Client: The target is a protein-tyrosine-phosphatase from Vibrionales.

Target sequence: MDNKRRSILIVCMGNICRSPLAEAVLRQKAQQCGIDLTVESAGTVNFQVGKAPDPKAVFVANQRGLVMSGMRARQICVEDFEKFDFIFASDKANLADLVDICPAEYRYKLSLFLAHSHIGVTEIPDPYQGNVRKFEQVLELIDSGAQDIIEYISKYDQFKESEMRLCVTT

Starting nanobody: EVQLVESGGGLVQPGGSLTLSCAASGSIYGINLMAWYRQAPGKKRELVAGILNGEITKYMDSVKGRFTISRDNAKNSVYLQMNSLRAEDTAVYYCAARRGWSGDFDYWGQGTLVTVSS

Predicted complex (target, then binder):
């Protein structure tokens, strides 16, 4: 039986819009479900390192009770590929960048955040320089994808047939 | 695109051992589930063993304790060590792989024949 604590890294370009929101949503859903999950986020570029999340990301997160205080942008490093069990890219461009730098032995960990989402959308649009409504739309996509991921983590041994344990957030 | 190539099949006596290998090539990122299936003449293809995220294994009941699946994540290669072979293990063995964290198998090899006979 697998009793390991699982870890997730969510990646976008700058680590100020999409991936901090995804980190906050996943952390909240894990807490609500009683799942012991480590969640972090990072960017593919260093331009934003040290900055707090975009003010519009913080605004939409606050409306949903999501905690983003203390988050600071960082660039992904090679050590992250060993450290994290799952590494989710926000879009196909982010994924390509990750494949390019990921050591061969860890490439099995890489996928799109929305790859297996039931909503049919596989990429999270970049809301940077967009208005609050754009950030709200992005957060809705993230919430849906995060729900699917939490359900997967809850049934970690996917070879067993068992009922999916759904979080009470619905 | 991912291509899977099996090797290591052959003729072996009952009680003998074989190691099957499956090498993945192509766009081999995100391949987190690999498995061995087998199909005997006149029977449905069945899961023999699987390995998820390089660590979580599953075996069909009749092979538990005799077969061991393992994976080399750097090469995206999967192995099936088959010990104490029986005539019932005679089948074509197929390698299968899945991209992503959920869903069905996306990729299949062409198979390698294992014959257990005196």

Consultant: All the structures and binding effects we discuss are computed predictions, not measurements.

Client: Numbering each chain sequentially, is binding worse or better with the binder's Arg99 to Gln?

Consultant: Better, by prediction. This CDR3 arginine only grazes target His116, and glutamine holds no steady contact, though binder Trp101 gains a hydrogen bond to the target's Leu112 backbone. The benefit may therefore be indirect. This variant becomes the baseline.

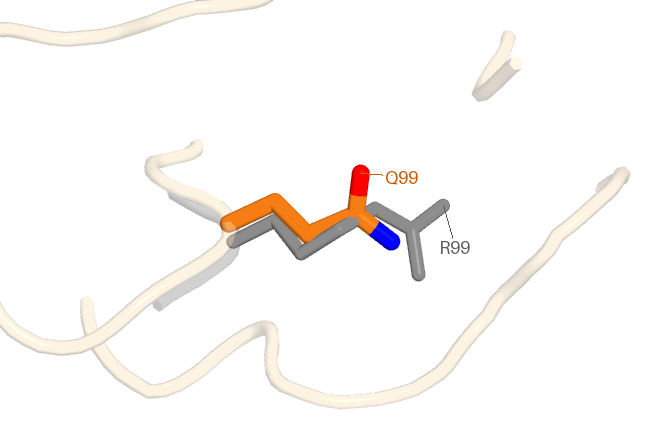
Arg99 to Gln, with no target residue near enough to draw; close-ups show old side chains in gray, new ones in orange and target residues in blue. The close-ups each come from a single predicted structure, whose polar contacts are dashed; the text goes by what most predictions agree on, which may be fewer bonds.

Client: Do Leu33 to Val, Arg98 to Lys and Gly103 to Trp give better affinity than the baseline has?

Consultant: Yes, better predicted affinity, so all three stay. In a shifted pose, CDR3's Trp103 lies against target Glu151, Tyr152 and Lys155, where glycine offered little. Val33 in CDR1 keeps target Phe159 and trades Met164 for Tyr156, while Lys98 gives up arginine's bonds to target Tyr152 and Glu163. The added packing may outweigh that loss, but no mutation is isolated.

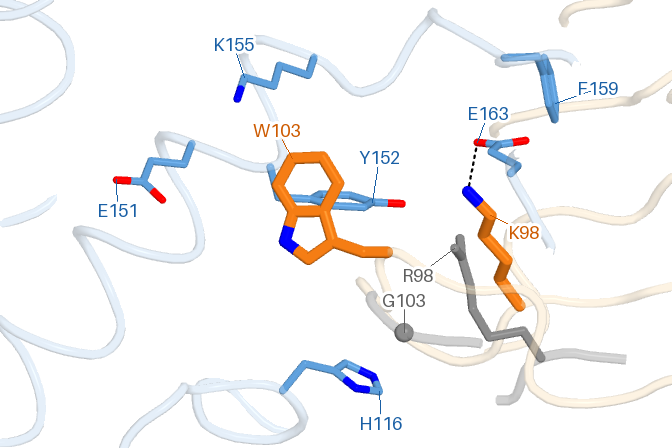
Gly103 to Trp and Arg98 to Lys, with target Glu151, Tyr152, Lys155 and Glu163.

Client: Tell me if Gly54 to Lys with Trp103 to Gln compromises binding.

Consultant: Yes, predicted binding is badly compromised. Gln103 hydrogen-bonds to target Lys155 but loses the ring's contacts with Glu151 and Tyr152. Lys54 in CDR2 finds no lasting partner, and neighbouring Asn53 loses its backbone hydrogen bond to target Tyr108. Either mutation could be responsible, and neither is kept.

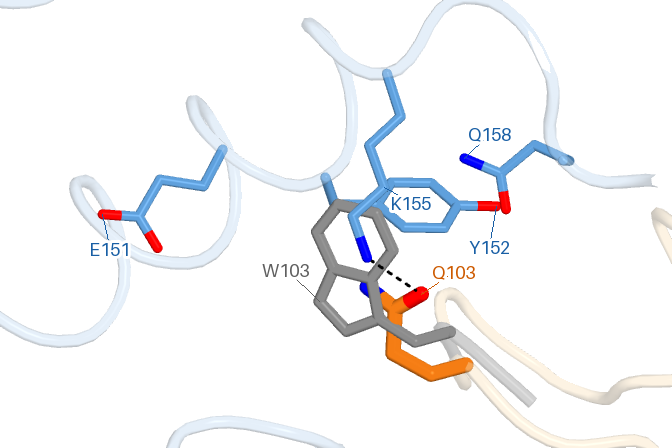
Trp103 to Gln, with target Glu151, Tyr152 and Lys155.

Client: Would Asn53 to Leu with Glu55 to Arg be a gain or a loss?

Consultant: Neither, as modelled, so the baseline stands. Leu53 exchanges target Tyr156 for Arg6, Asp85 and Phe86. Arg55 replaces a salt bridge to target Lys4 with bridges to Asp2 and Asp85, but sits near the positive Arg6. These CDR2 trades seem to roughly cancel.

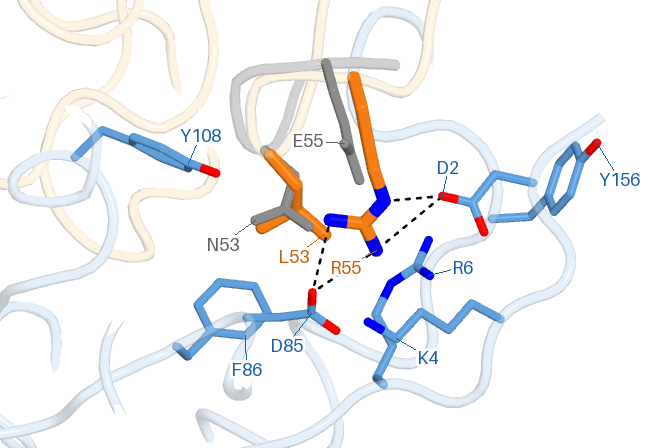
Asn53 to Leu and Glu55 to Arg, with target Asp2, Lys4, Arg6, Asp85 and Phe86.

Client: Tell me whether Leu52 to Arg with Trp103 to Arg affects binding.

Consultant: It seems to: predicted binding improves. Leu52 rested against target Tyr156 and Phe159. Arg52 keeps Phe159, reaches Gln158, and both salt-bridges to Asp157 and hydrogen-bonds to its backbone, despite nearby target Arg6. Arg103 trades tryptophan's contacts for salt bridges to target Asp148 and Glu151 and packing against Tyr156. Matching these acidic patches plausibly explains the gain, and both arginines join the baseline.

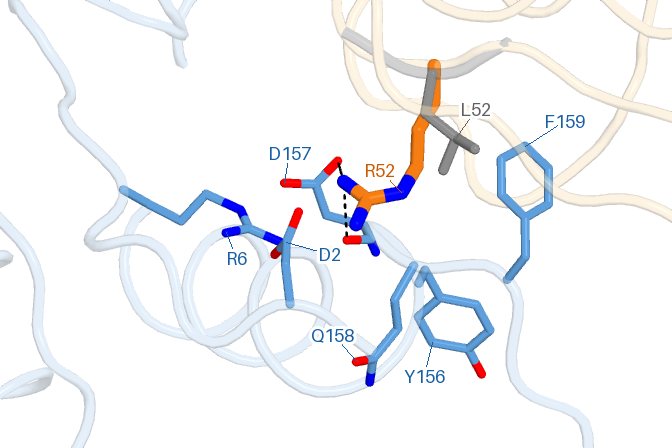
Leu52 to Arg, with target Arg6, Tyr156, Asp157, Gln158 and Phe159.

Client: Is binding worse or better with Ile31 to Ser, Arg52 to Asn and Gly54 to Tyr?

Consultant: Far worse, by prediction. No reliable pose emerges, so there are no new contacts to interpret. In the baseline, Ile31 and Gly54 only brush target Tyr108, while Arg52 pairs with target Asp157. Removing that charge is one possible cause.

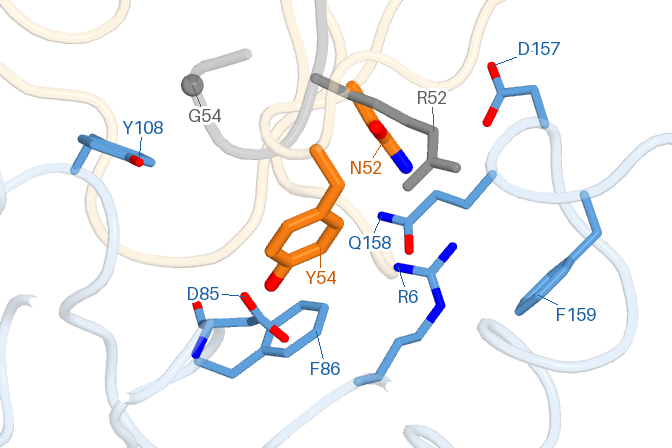
Arg52 to Asn and Gly54 to Tyr, with target Tyr108, Asp157 and Phe159.

Client: Do Tyr29 to Gly and Gly30 to Leu improve on the baseline's affinity?

Consultant: No, expected affinity is much poorer. In CDR1, Tyr29 covers the target's hydrophobic Leu95, Val99 and Leu110, which glycine cannot do. Leu30 reaches part of that patch but loses Gly30's backbone hydrogen bond to target Arg107. Both losses may contribute.

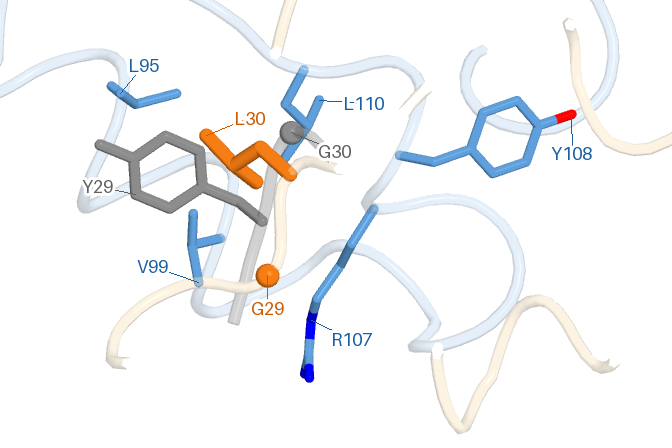
Tyr29 to Gly and Gly30 to Leu, with target Leu95, Val99, Arg107 and Leu110.

Client: Tell me if Tyr29 to Leu, Ile31 to Thr and Ser102 to Ile compromise binding.

Consultant: Yes, severely, in the model. Leu29 still covers the hydrophobic patch, and Thr31 adds a backbone hydrogen bond to target Tyr108. However, the pose shifts, and hydrogen bonds disappear from binder positions 30, 52 and 102 to target Arg107, Asp157 and His116, respectively. The blame cannot be assigned to one mutation.

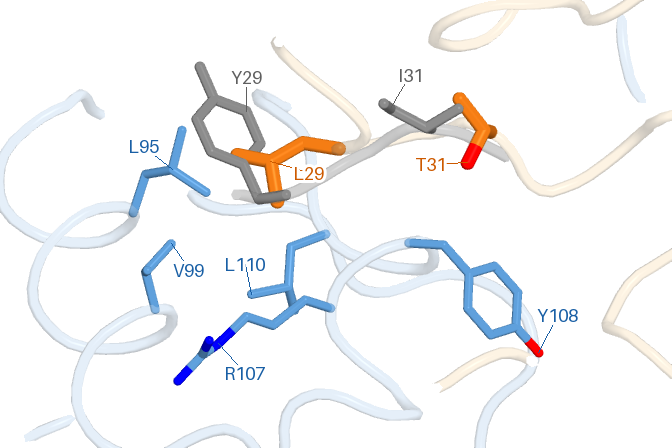
Tyr29 to Leu and Ile31 to Thr, with target Leu95, Val99, Arg107 and Tyr108.

Client: Would Gly50 to Asn with Ser102 to Gly be a gain or a loss?

Consultant: A large predicted loss. Gly102 keeps the backbone hydrogen bond to target His116 but lacks serine's packing there, and binder Trp101 loses its own bond to that histidine. In CDR2, Gly50 skimmed target Phe159; Asn50 makes no stable contact, and binder Val33 loses that ring. Either site could matter.

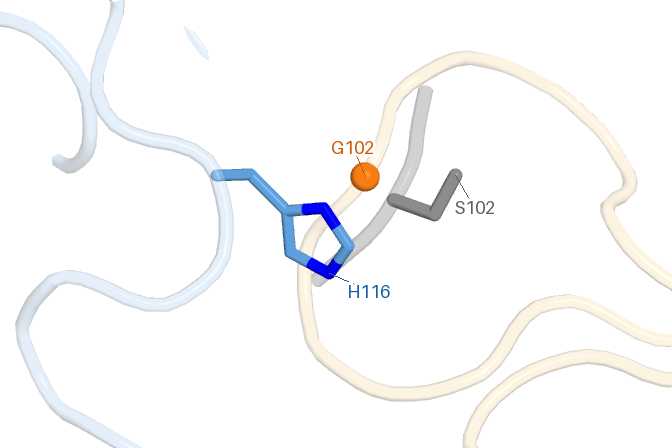
Ser102 to Gly, with target His116.

Client: Tell me whether Ile31 to Phe, Arg52 to Met and Gly54 to Ser affect binding.

Consultant: They seem to: computed binding weakens sharply. The pose is too uncertain for contacts to explain why. Methionine is long but cannot make Arg52's salt bridge to target Asp157, although the other two mutations remain suspects.

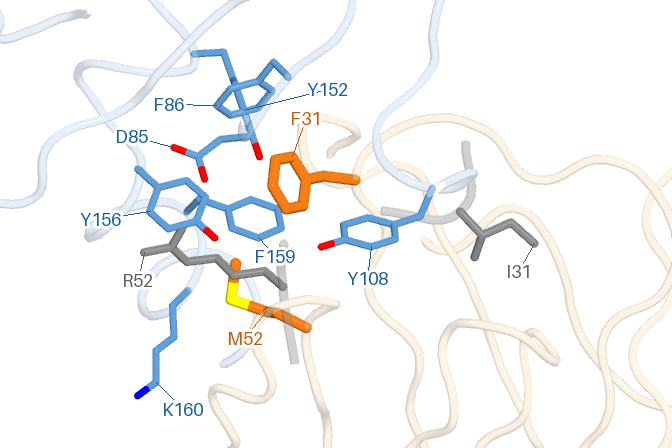
Arg52 to Met and Ile31 to Phe, with target Tyr108, Tyr156 and Phe159.

Client: Does Arg103 to Gly alone give better affinity than the baseline?

Consultant: No, far poorer predicted affinity. The salt bridges to target Asp148 and Glu151 vanish, along with the packing against Tyr156. The pose shifts and binder Arg52 rearranges its contacts, suggesting that Arg103 also helps position the binder.

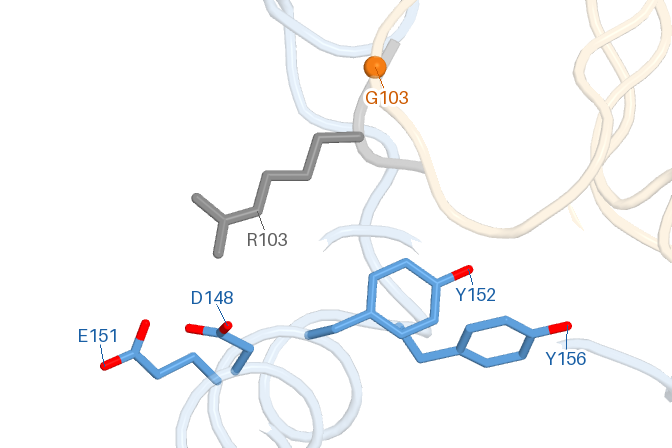
Arg103 to Gly, with target Asp148, Glu151, Tyr152 and Tyr156.

Client: Is binding worse or better with Gly50 to Glu and Gly54 to Ser?

Consultant: Much worse, as computed. Like the glycines, both new residues hardly meet the target, so direct contacts explain little. Binder Val33 again loses target Phe159, as in the Asn50 variant. Perhaps CDR2 needs glycine's small size or backbone freedom at one or both positions.

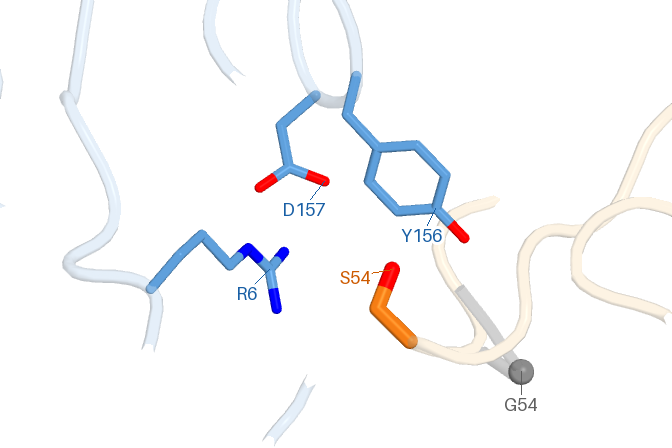
Gly54 to Ser, with the old binder laid onto the new pose beside target Arg6, Tyr156 and Asp157.

Client: Tell me if Trp101 to Ile compromises binding.

Consultant: Yes, modelled binding suffers greatly. Isoleucine still touches target Phe88, His116, Asp148, Ile149 and Tyr152, but loses Phe113, Leu114 and the hydrogen bonds to Leu112 and His116. Hydrophobicity alone appears insufficient: this site seems to suit tryptophan's broad ring and its NH donor.

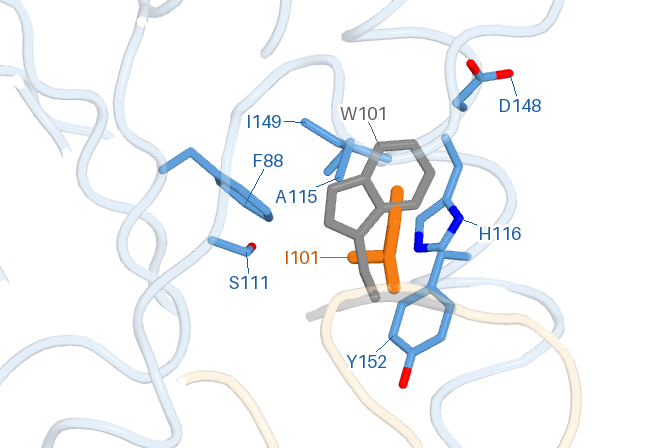
Trp101 to Ile, with target Phe88, His116, Ile149 and Tyr152.

Client: Would Gly30 to Phe be a gain or a loss?

Consultant: A predicted loss, though less severe than the previous one. Phenylalanine meets target Leu110 but forfeits the backbone hydrogen bond to Arg107. Leucine here lost it too, suggesting that glycine allows the close approach this bond needs.

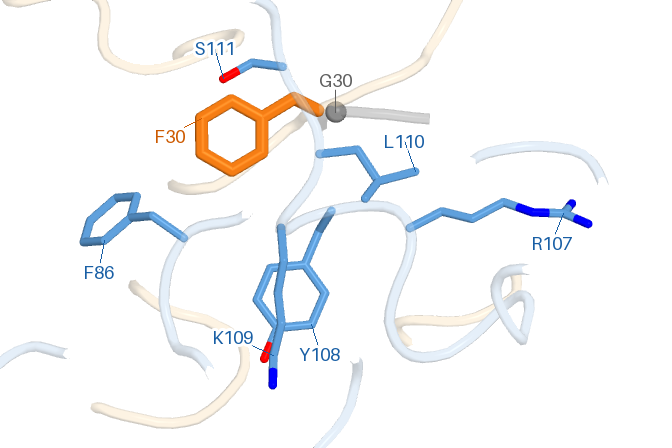
Gly30 to Phe, with target Arg107, Tyr108 and Leu110.

Client: Tell me whether Arg103 to Val affects binding.

Consultant: It seems to: predicted binding weakens greatly. Short and uncharged, valine merely grazes target Tyr152, losing the bridges to Asp148 and Glu151 and the contact with Tyr156. Together with the glycine result, this points to a need for reach and positive charge.

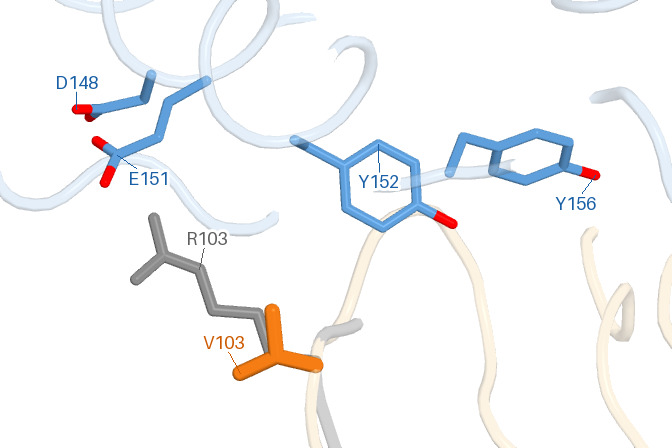
Arg103 to Val, with target Asp148, Glu151, Tyr152 and Tyr156.

Client: Which design is best overall?

Consultant: The one carrying Leu33 to Val, Leu52 to Arg, Arg98 to Lys, Arg99 to Gln and Gly103 to Arg. It is predicted to bind far better than the start, with a confidently modelled interface.

Final sequence: EVQLVESGGGLVQPGGSLTLSCAASGSIYGINVMAWYRQAPGKKRELVAGIRNGEITKYMDSVKGRFTISRDNAKNSVYLQMNSLRAEDTAVYYCAAKQGWSRDFDYWGQGTLVTVSS

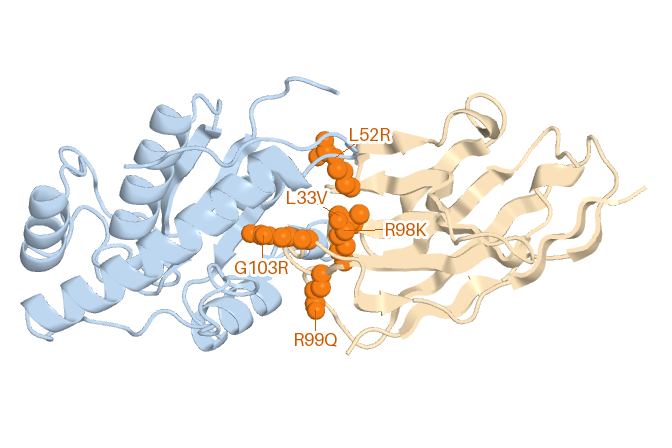
The final complex, with the target pale blue, the binder pale orange and side chains that differ from the start as orange spheres.

Client: What does this target want from a binder?

Consultant: The predictions most clearly favor two CDR3 anchors: tryptophan at 101, packed among target Phe88, Ile149 and Tyr152 and bonded to the Leu112 backbone, and arginine at 103, reaching target Asp148 and Glu151. They also favor glutamine over arginine at 99, and glycine at 30 for backbone pairing with target Arg107.

Less certainly, since these changed only in combination, they favor Arg52 against target Asp157, Tyr29 on the target's Leu95, Val99 and Leu110 patch, and Ser102 beside target His116. They argue against shrinking either anchor, adding bulk at 30, or removing the charge at 52. Binder Gly50 and Gly54 also look best left alone: they contribute little contact, yet every variant replacing either, always alongside another mutation, is predicted to bind far worse.